Biochemist: The site on this glycine--tRNA ligase from Chloroflexota mixes greasy helical side chains with arginines and acidic loops. How does a minibinder cover the hydrocarbon without stranding the charges?

The target is: MDAVLAAQGSNPAHCAIAVRELTEWVSRPDWHTILPAYARCVRIVRSAPASPDTQSYQILPGSEPAELGLLEALQTTEAQLAGSQSATSPNAMLSAFTPMIPAVNRFFDEVLVMAEDAQVRQNRLALVGRIAALAEGVADFSRLEGF

The starting binder is: SKKKKKWSDEQYELQKEFNEEDEDDDLEILMIIVKSLFSGAGSDELEEAADEIFKAYKKAKKKK

The two are predicted to dock like this:
């Protein structure tokens, strides 16, 4: 554990808090509804031949209602995280993600991500990849900006 | 002709499989979350944090 704390630039309290927060989340009675929804997004993106451009999503003619509902829910989640000063904590990410779970479930029930049309497929992968990036985004930017 | 659904049987089954919980897959996805939230951590430290979190997950699952 000490090397992890040192690698994060002398923020040992932040690491301990993050472990405690995620431990509490995984212990919730409703965790079995939270993790699968997020995991579906990650698994589909990882199955794609290339990482999607998460910022390239466009509303295309004929977009499915469940696809548009997911986009709306995601924008609400992203706005909540953008307003938070600690957007990378487990509490911040998971509390912002949890309200969009019904939209995620509806999307995967009604919309095929790996569509035969390449433009549609890549567009849907961009949307789902944006969701998968909720856990990755801010931490990755810290590495790009410095050490 | 099968024009009512936009999905082939294979595509339908693939997307359906993403709905199924598998303890090994759940742990892998949880590790991805851990890696993202503890960026900059060494692999030994990530594994130690993940072990603590996995123990809590399995303990909570048993209570159910």
């Amino acid at each position: 554990m000490d090397a992890v704390l040192a690698a994060q630039g002398s923020n040992p309290a932040h690491c301990a808090i993050a472990v405690r927060e995620l431990t509490e989340w995984v212990s919730r009675p409703d965790w079995h509804t939270i993790l699968p929804a997020y995991a579906r997004c990650v698994r589909i993106v990882r199955s794609a031949p290339a990482s999607p451009d998460t910022q390239s999503y466009q509303i295309l003619p004929g977009s499915e209602p469940a696809e548009l509902g997911l986009l709306e829910a995601l924008q609400t989640t992203e706005a909540q995280l953008a307003g938070s000063q600690s957007a990378t904590s487990p509490n911040a990410m998971l509390s912002a993600f949890t309200p969009m779970i019904p939209a995620v479930n509806r999307f995967f029930d009604e919309v095929l991500v790996m569509a035969e049309d390449a433009q549609v497929r890549q567009n849907r992968l961009a949307l789902v990849g944006r969701i998968a990036a909720l856990a990755e985004g801010v931490a990755d930017f810290s590495r790009l900006e410095g050490f | 002709s099968k024009k009512k659904k936009k999905w082939s049987d294979e595509q339908y089954e693939l997307q359906k499989e993403f709905n199924e919980e598998d303890e090994d897959d759940d742990l892998e996805i949880l590790m991805i979350i851990v890696k993202s939230l503890f960026s900059g951590a060494g692999s030994d430290e990530l594994e130690e944090a993940a072990d603590e979190i996995f123990k809590a997950y399995k303990k909570a699952k048993k209570k159910k």

Structural biologist: It has to match both shape and polarity. Every structure and outcome here is computed, with no assay behind it. The starting binder has no reliable pose on the target, and each round mutates the best design so far.

Biochemist: Does the D25W+I32Q variant lose affinity for the target?

Structural biologist: Yes, it is predicted to. The binder's second helix trades an acid for a bulky ring and a hydrophobic side chain for an amide. Neither version docks convincingly, so contacts cannot explain the loss.

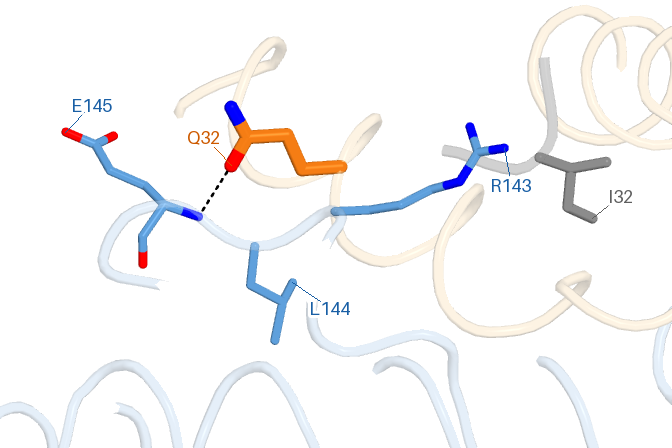
I32Q near target R143, L144 and E145, with the old binder overlaid on the new pose, the old side chain gray, the new orange and target residues blue. The close-ups each come from a single predicted structure, whose polar contacts are dashed; the text counts only contacts that most of the models share.

Biochemist: Would F38Y+E45P outcompete the starting design?

Structural biologist: Plausibly not; they look evenly matched in the model. A loop ring gains a hydroxyl and the third helix gains a proline, but the pose stays uncertain.

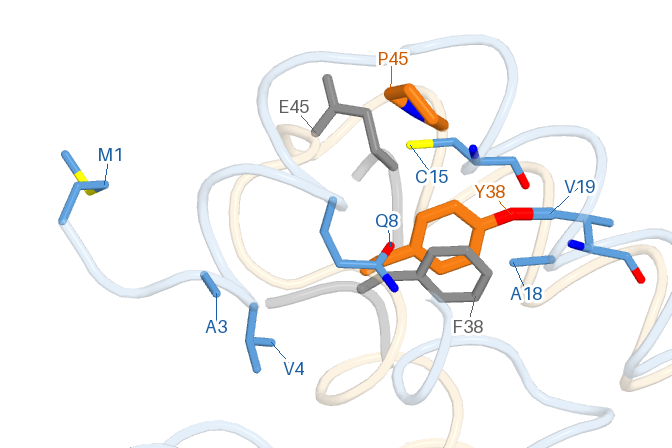
F38Y+E45P with target C15, A18 and V19.

Biochemist: Does S36T+A41V make it a weaker binder?

Structural biologist: No, predicted binding is about unchanged. T36, in the second helix, grazes target A135 and A139, and loop residue V41 rests on target C15. These contacts bring no clear benefit, so the start stays.

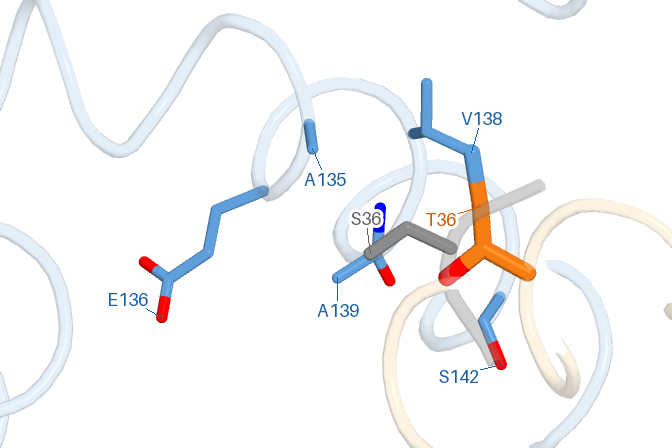
S36T with target A135, E136 and A139.

Biochemist: Does S39M+E45M lose affinity?

Structural biologist: No, computed affinity is roughly preserved. Two polar side chains become flexible and greasy without settling the binder anywhere.

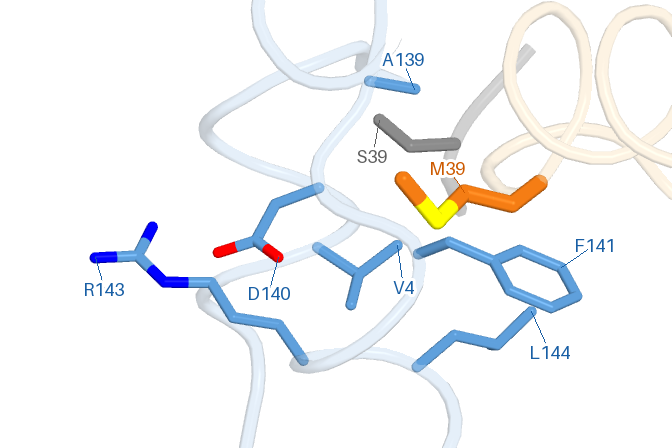
S39M with target A139, D140 and F141.

Biochemist: Would D26N+Y57F outcompete the start?

Structural biologist: No, it is expected to lose. The second helix gives up a charge and the third a hydroxyl. Without a trustworthy pose, the cause is unclear.

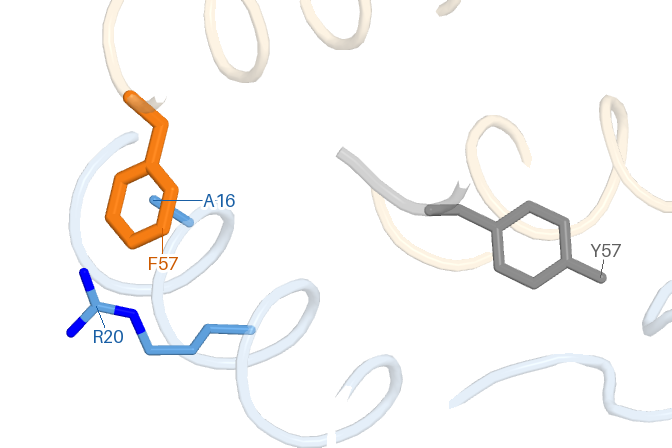
Y57F near target A16 and R20, with the old binder overlaid on the new pose.

Biochemist: Does N19D+E45M weaken binding?

Structural biologist: No, the prediction is about level. D19, in the first helix, forms a salt bridge with target R40, and M45 lies against target C15. Both pairings make chemical sense, yet the start remains the best design so far.

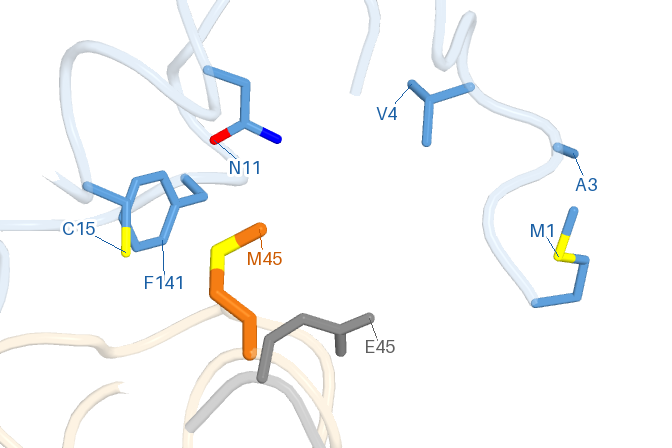
E45M with target N11, C15 and F141.

Biochemist: Does K5A+I33M lose affinity?

Structural biologist: No, it gains predicted affinity, and both mutations are kept. The binder now has a defined pose, with M33 in its second helix against target Y38, while A5 in the opening loop makes no lasting contact. Unbranched methionine may fit that ring better than isoleucine, though neither mutation is tested alone.

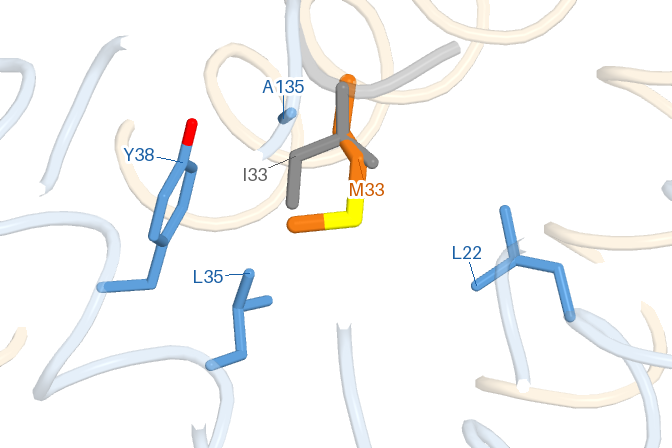
I33M with target L22, L35 and Y38.

Biochemist: Would M33I+F38M+A41V+I53F outcompete the best design so far?

Structural biologist: No, in the model it would lose, and the pose becomes uncertain. This undoes the methionine on target Y38, replaces the ring covering target C15, A18 and V19, and enlarges I53, which sits on target L22 and V26. A41 only skims target S10. The side chains stay hydrophobic, so shape may be the problem.

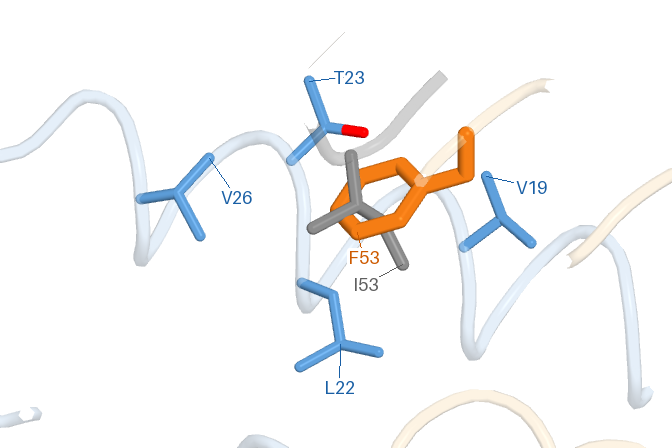
I53F with target V19, L22, T23 and V26.

Biochemist: Does F18M+L37V+F38L+A60D make it weaker?

Structural biologist: Yes, weaker by prediction, with no dependable pose. Beforehand, binder F18 lies on target R43, I44 and S47, L37 on target P90, and A60 on target S27, with F38 as before. Losing two rings, shortening a leucine and putting charge at a close contact could each hurt.

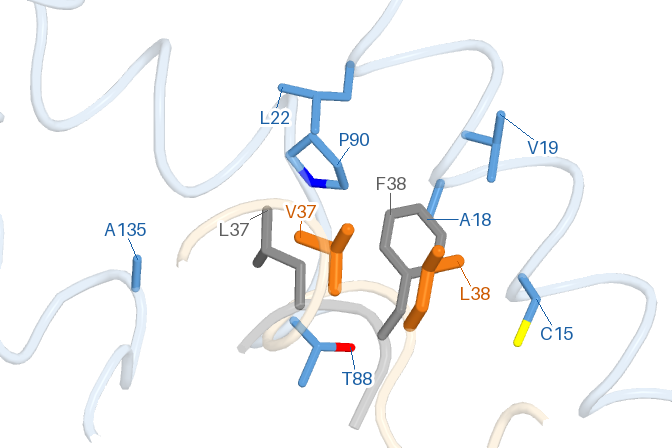
L37V+F38L with target A18, V19 and P90.

Biochemist: Does S36K+L37M+A50K lose affinity?

Structural biologist: No, computed affinity rises, and all three carry forward. At the end of the second helix, L37 touches only target P90, whereas M37 reaches L22, P90, L94, A135 and V138 and makes backbone hydrogen bonds to A135, V138 and A139. A flexible chain seems to suit this hydrophobic hollow.

Biochemist: And the lysines?

Structural biologist: K36 gives up serine's hydrogen bonds to the target backbone at A135 and E136, but packs against A135, forms a salt bridge with E136 and bonds backbone to backbone with G137. Position 50 stays off the interface. Elsewhere, binder F38 gains target A139, while I53 and Y57 lose target V26.

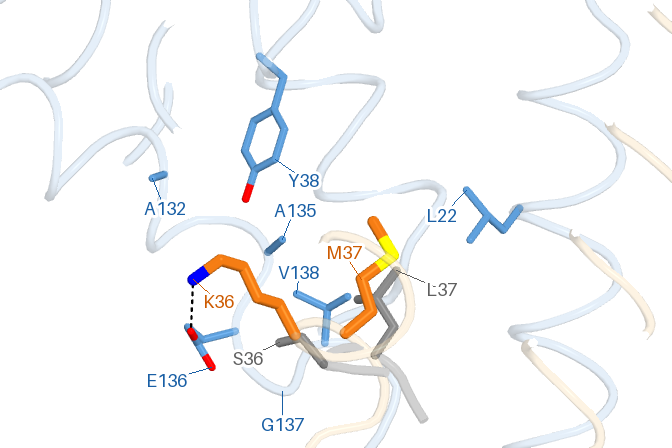
L37M+S36K with target L22, A135, E136 and V138.

Biochemist: Would S1N+Q11E+Q15K+E45L outcompete that design?

Structural biologist: No, it is predicted to lose badly, with no settled pose. In the first helix, Q11 hydrogen-bonds to the backbone of target M114, and Q15 to that of F108, V111 and V113. An amide both donates and accepts hydrogen bonds, which neither charged replacement can mimic. That is a plausible cause, though E45 on target C15 also changes, as does the noncontacting S1.

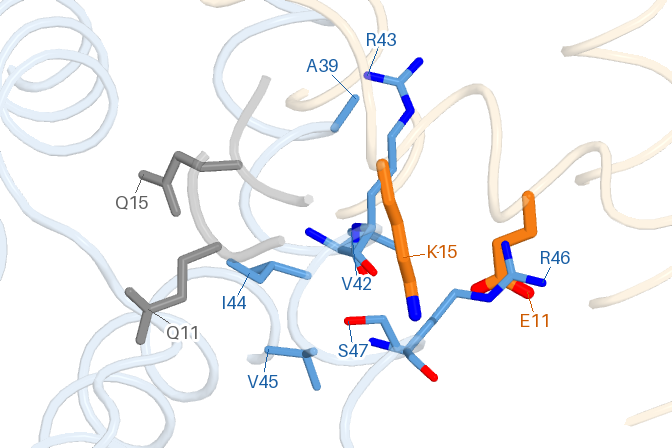
Q15K+Q11E overlaid on the earlier pose, near target R43, I44 and R46.

Biochemist: Does K4P+D26L weaken binding?

Structural biologist: No, modelled binding is stronger, and both stay. D26 in the second helix lies against target L35, an awkward neighbor for a carboxylate. Leucine covers both L35 and P36, probably a better match. P4 brushes target D109, where lysine had no stable contact, and binder W7 gains target E110, so the opening loop may contribute too.

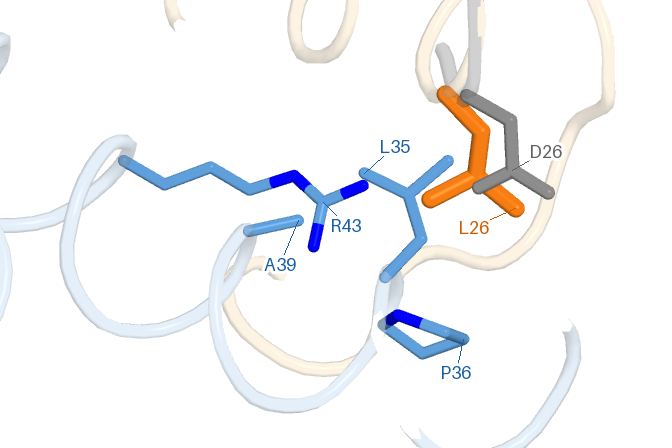
D26L with target L35, P36 and A39.

Biochemist: Does E20Y+I32W+M37E lose affinity?

Structural biologist: Yes, a great deal in the prediction, and the pose is no longer credible. M37E would put a charge among target L22, L94 and V138, which should be costly. But bulky rings also replace I32, which rests on target R46, and loop residue E20, whose backbone bonds to target R43, so blame cannot be assigned.

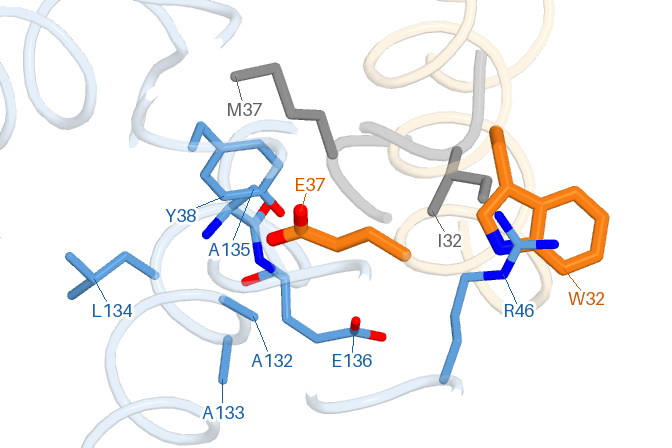
M37E+I32W overlaid on the earlier pose, near target Y38, R46 and A135.

Biochemist: Would E21L+E52I outcompete the best design so far?

Structural biologist: Yes, the model suggests it would, and both are retained. Loop residue E21 barely reaches target P36, R40 and R43, while leucine packs against P36, A39 and R43. Arginine has a hydrocarbon stem, which leucine can cover. In the third helix, I52 keeps glutamate's contact with target V19, now with matching hydrophobic chemistry. Binder N19 also gains a hydrogen bond to the backbone of target F108, while E28 loses its salt bridge with target R46.

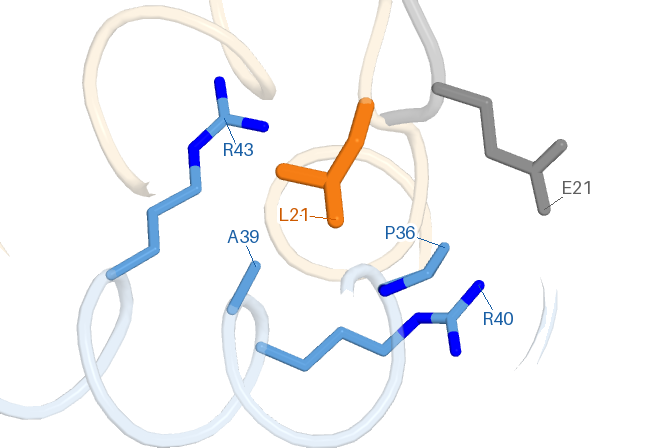
E21L with target P36, A39, R40 and R43.

Biochemist: Does F18Y+E28K+A49V+K64Q make it weaker?

Structural biologist: No, it is computed to bind more strongly, and all four are kept. Y18 preserves the ring's packing on target I44, S47 and M114, and position 28 has no persistent contact either way. V49 sits against target V19, which alanine only grazes. Terminal Q64 hydrogen-bonds to the backbone of target P29, which lysine hardly touches. Those last two changes offer the most visible explanation, though neither is isolated.

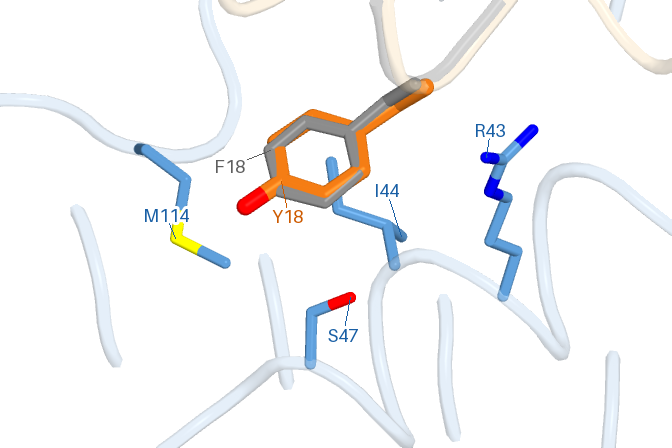
F18Y with target R43, I44, S47 and M114.

Biochemist: Does Q15A+E17K+A41L lose affinity?

Structural biologist: Yes, predicted affinity falls sharply and the pose becomes unreliable. Alanine cannot make Q15's side-chain hydrogen bonds to target F108, V111 and V113. E17K reverses a charge where the binder backbone bonds to target R43, possibly adding repulsion. A41 has no regular target contact to lose.

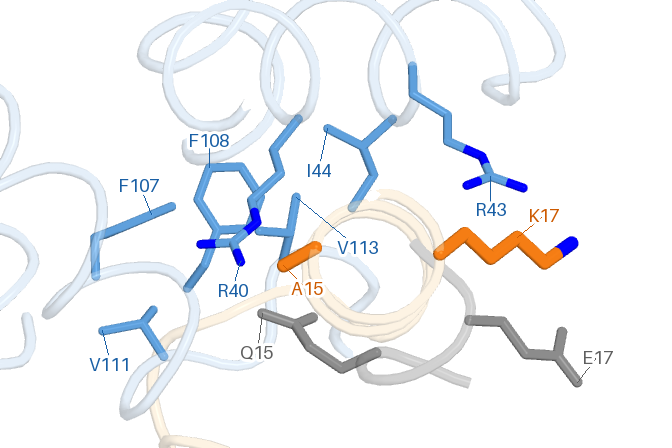
Q15A+E17K overlaid on the earlier pose, near target R43, F108, V111 and V113.

Biochemist: Would I29K+I53L+A56L+Y57F outcompete the best design so far?

Structural biologist: No, it is expected to lose heavily, and it docks uncertainly. Lysine brings charge to where I29 packs on target A39 and V42. The rest reshape the third helix's face, where I53 meets target L22 and T23, A56 skims T23, V26 and S27, and Y57 covers V26 and W31. Buried charge or crowding could be responsible.

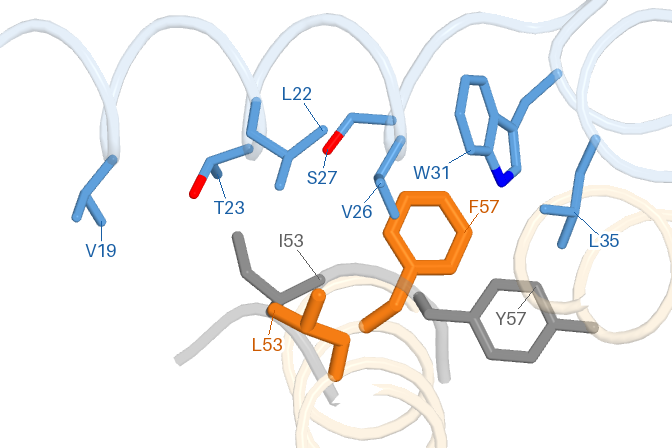
I53L+Y57F overlaid on the earlier pose, near target L22, T23, V26 and W31.

Biochemist: Does K6Y+E20Q+D25N weaken binding?

Structural biologist: Yes, it is far weaker in the model, with no firm pose. Binder K6 forms a salt bridge with target E64, and D25 another with target R43, which also bonds to E20's backbone. Neutralizing all three removes both ion pairs, a likely reason for the drop.

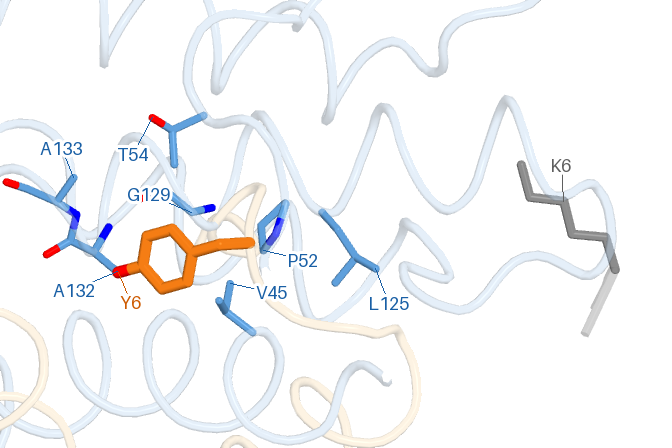
K6Y overlaid on the earlier pose, near target V45, P52 and T54.

Biochemist: Which design comes out best overall?

Structural biologist: The one from the F18Y+E28K+A49V+K64Q round. It has a confidently modelled interface and is predicted to bind far better than the start.

Its sequence is: SKKPAKWSDEQYELQKEYNELDEDDLLKILMIMVKKMFSGAGSDELEEVKDIIFKAYKKAKKKQ

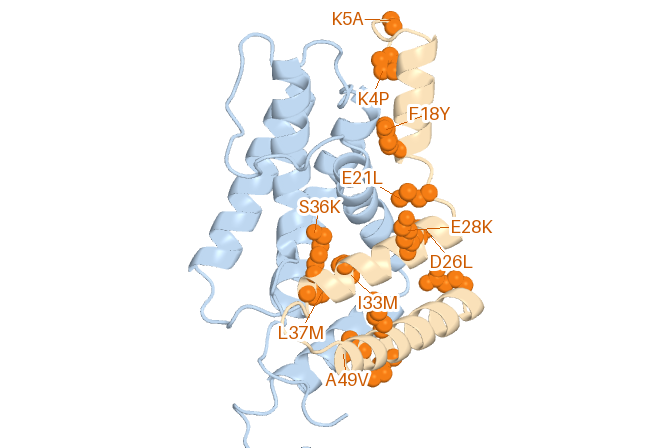
The final complex, with the target pale blue, the binder pale orange and side chains that differ from the start as orange spheres.

Biochemist: So what does this target want from a binder?

Structural biologist: The predictions favor a broad hydrophobic face, although grouped mutations leave individual contributions uncertain. Flexible methionines suit binder position 33, against target W31 and Y38, and position 37, among target L22, P90, L94 and V138. Aliphatic side chains at binder 21, 26 and 29 cover the target helix from L35 to R43, and those at 49, 52 and 53 cover target V19, L22 and T23. Rings fit at binder 18, 38 and 57, against target I44, V19 and W31 respectively.

Around that face, the predictions favor amides at binder 15 and 19 to hydrogen-bond with the target backbone around F108, lysines at 6 and 36 for target E64 and E136, and aspartate at 25 for target R43. They argue against charging positions 29 or 37, replacing Q15 or the ring at 38, reshaping I53, and neutralizing the salt bridges.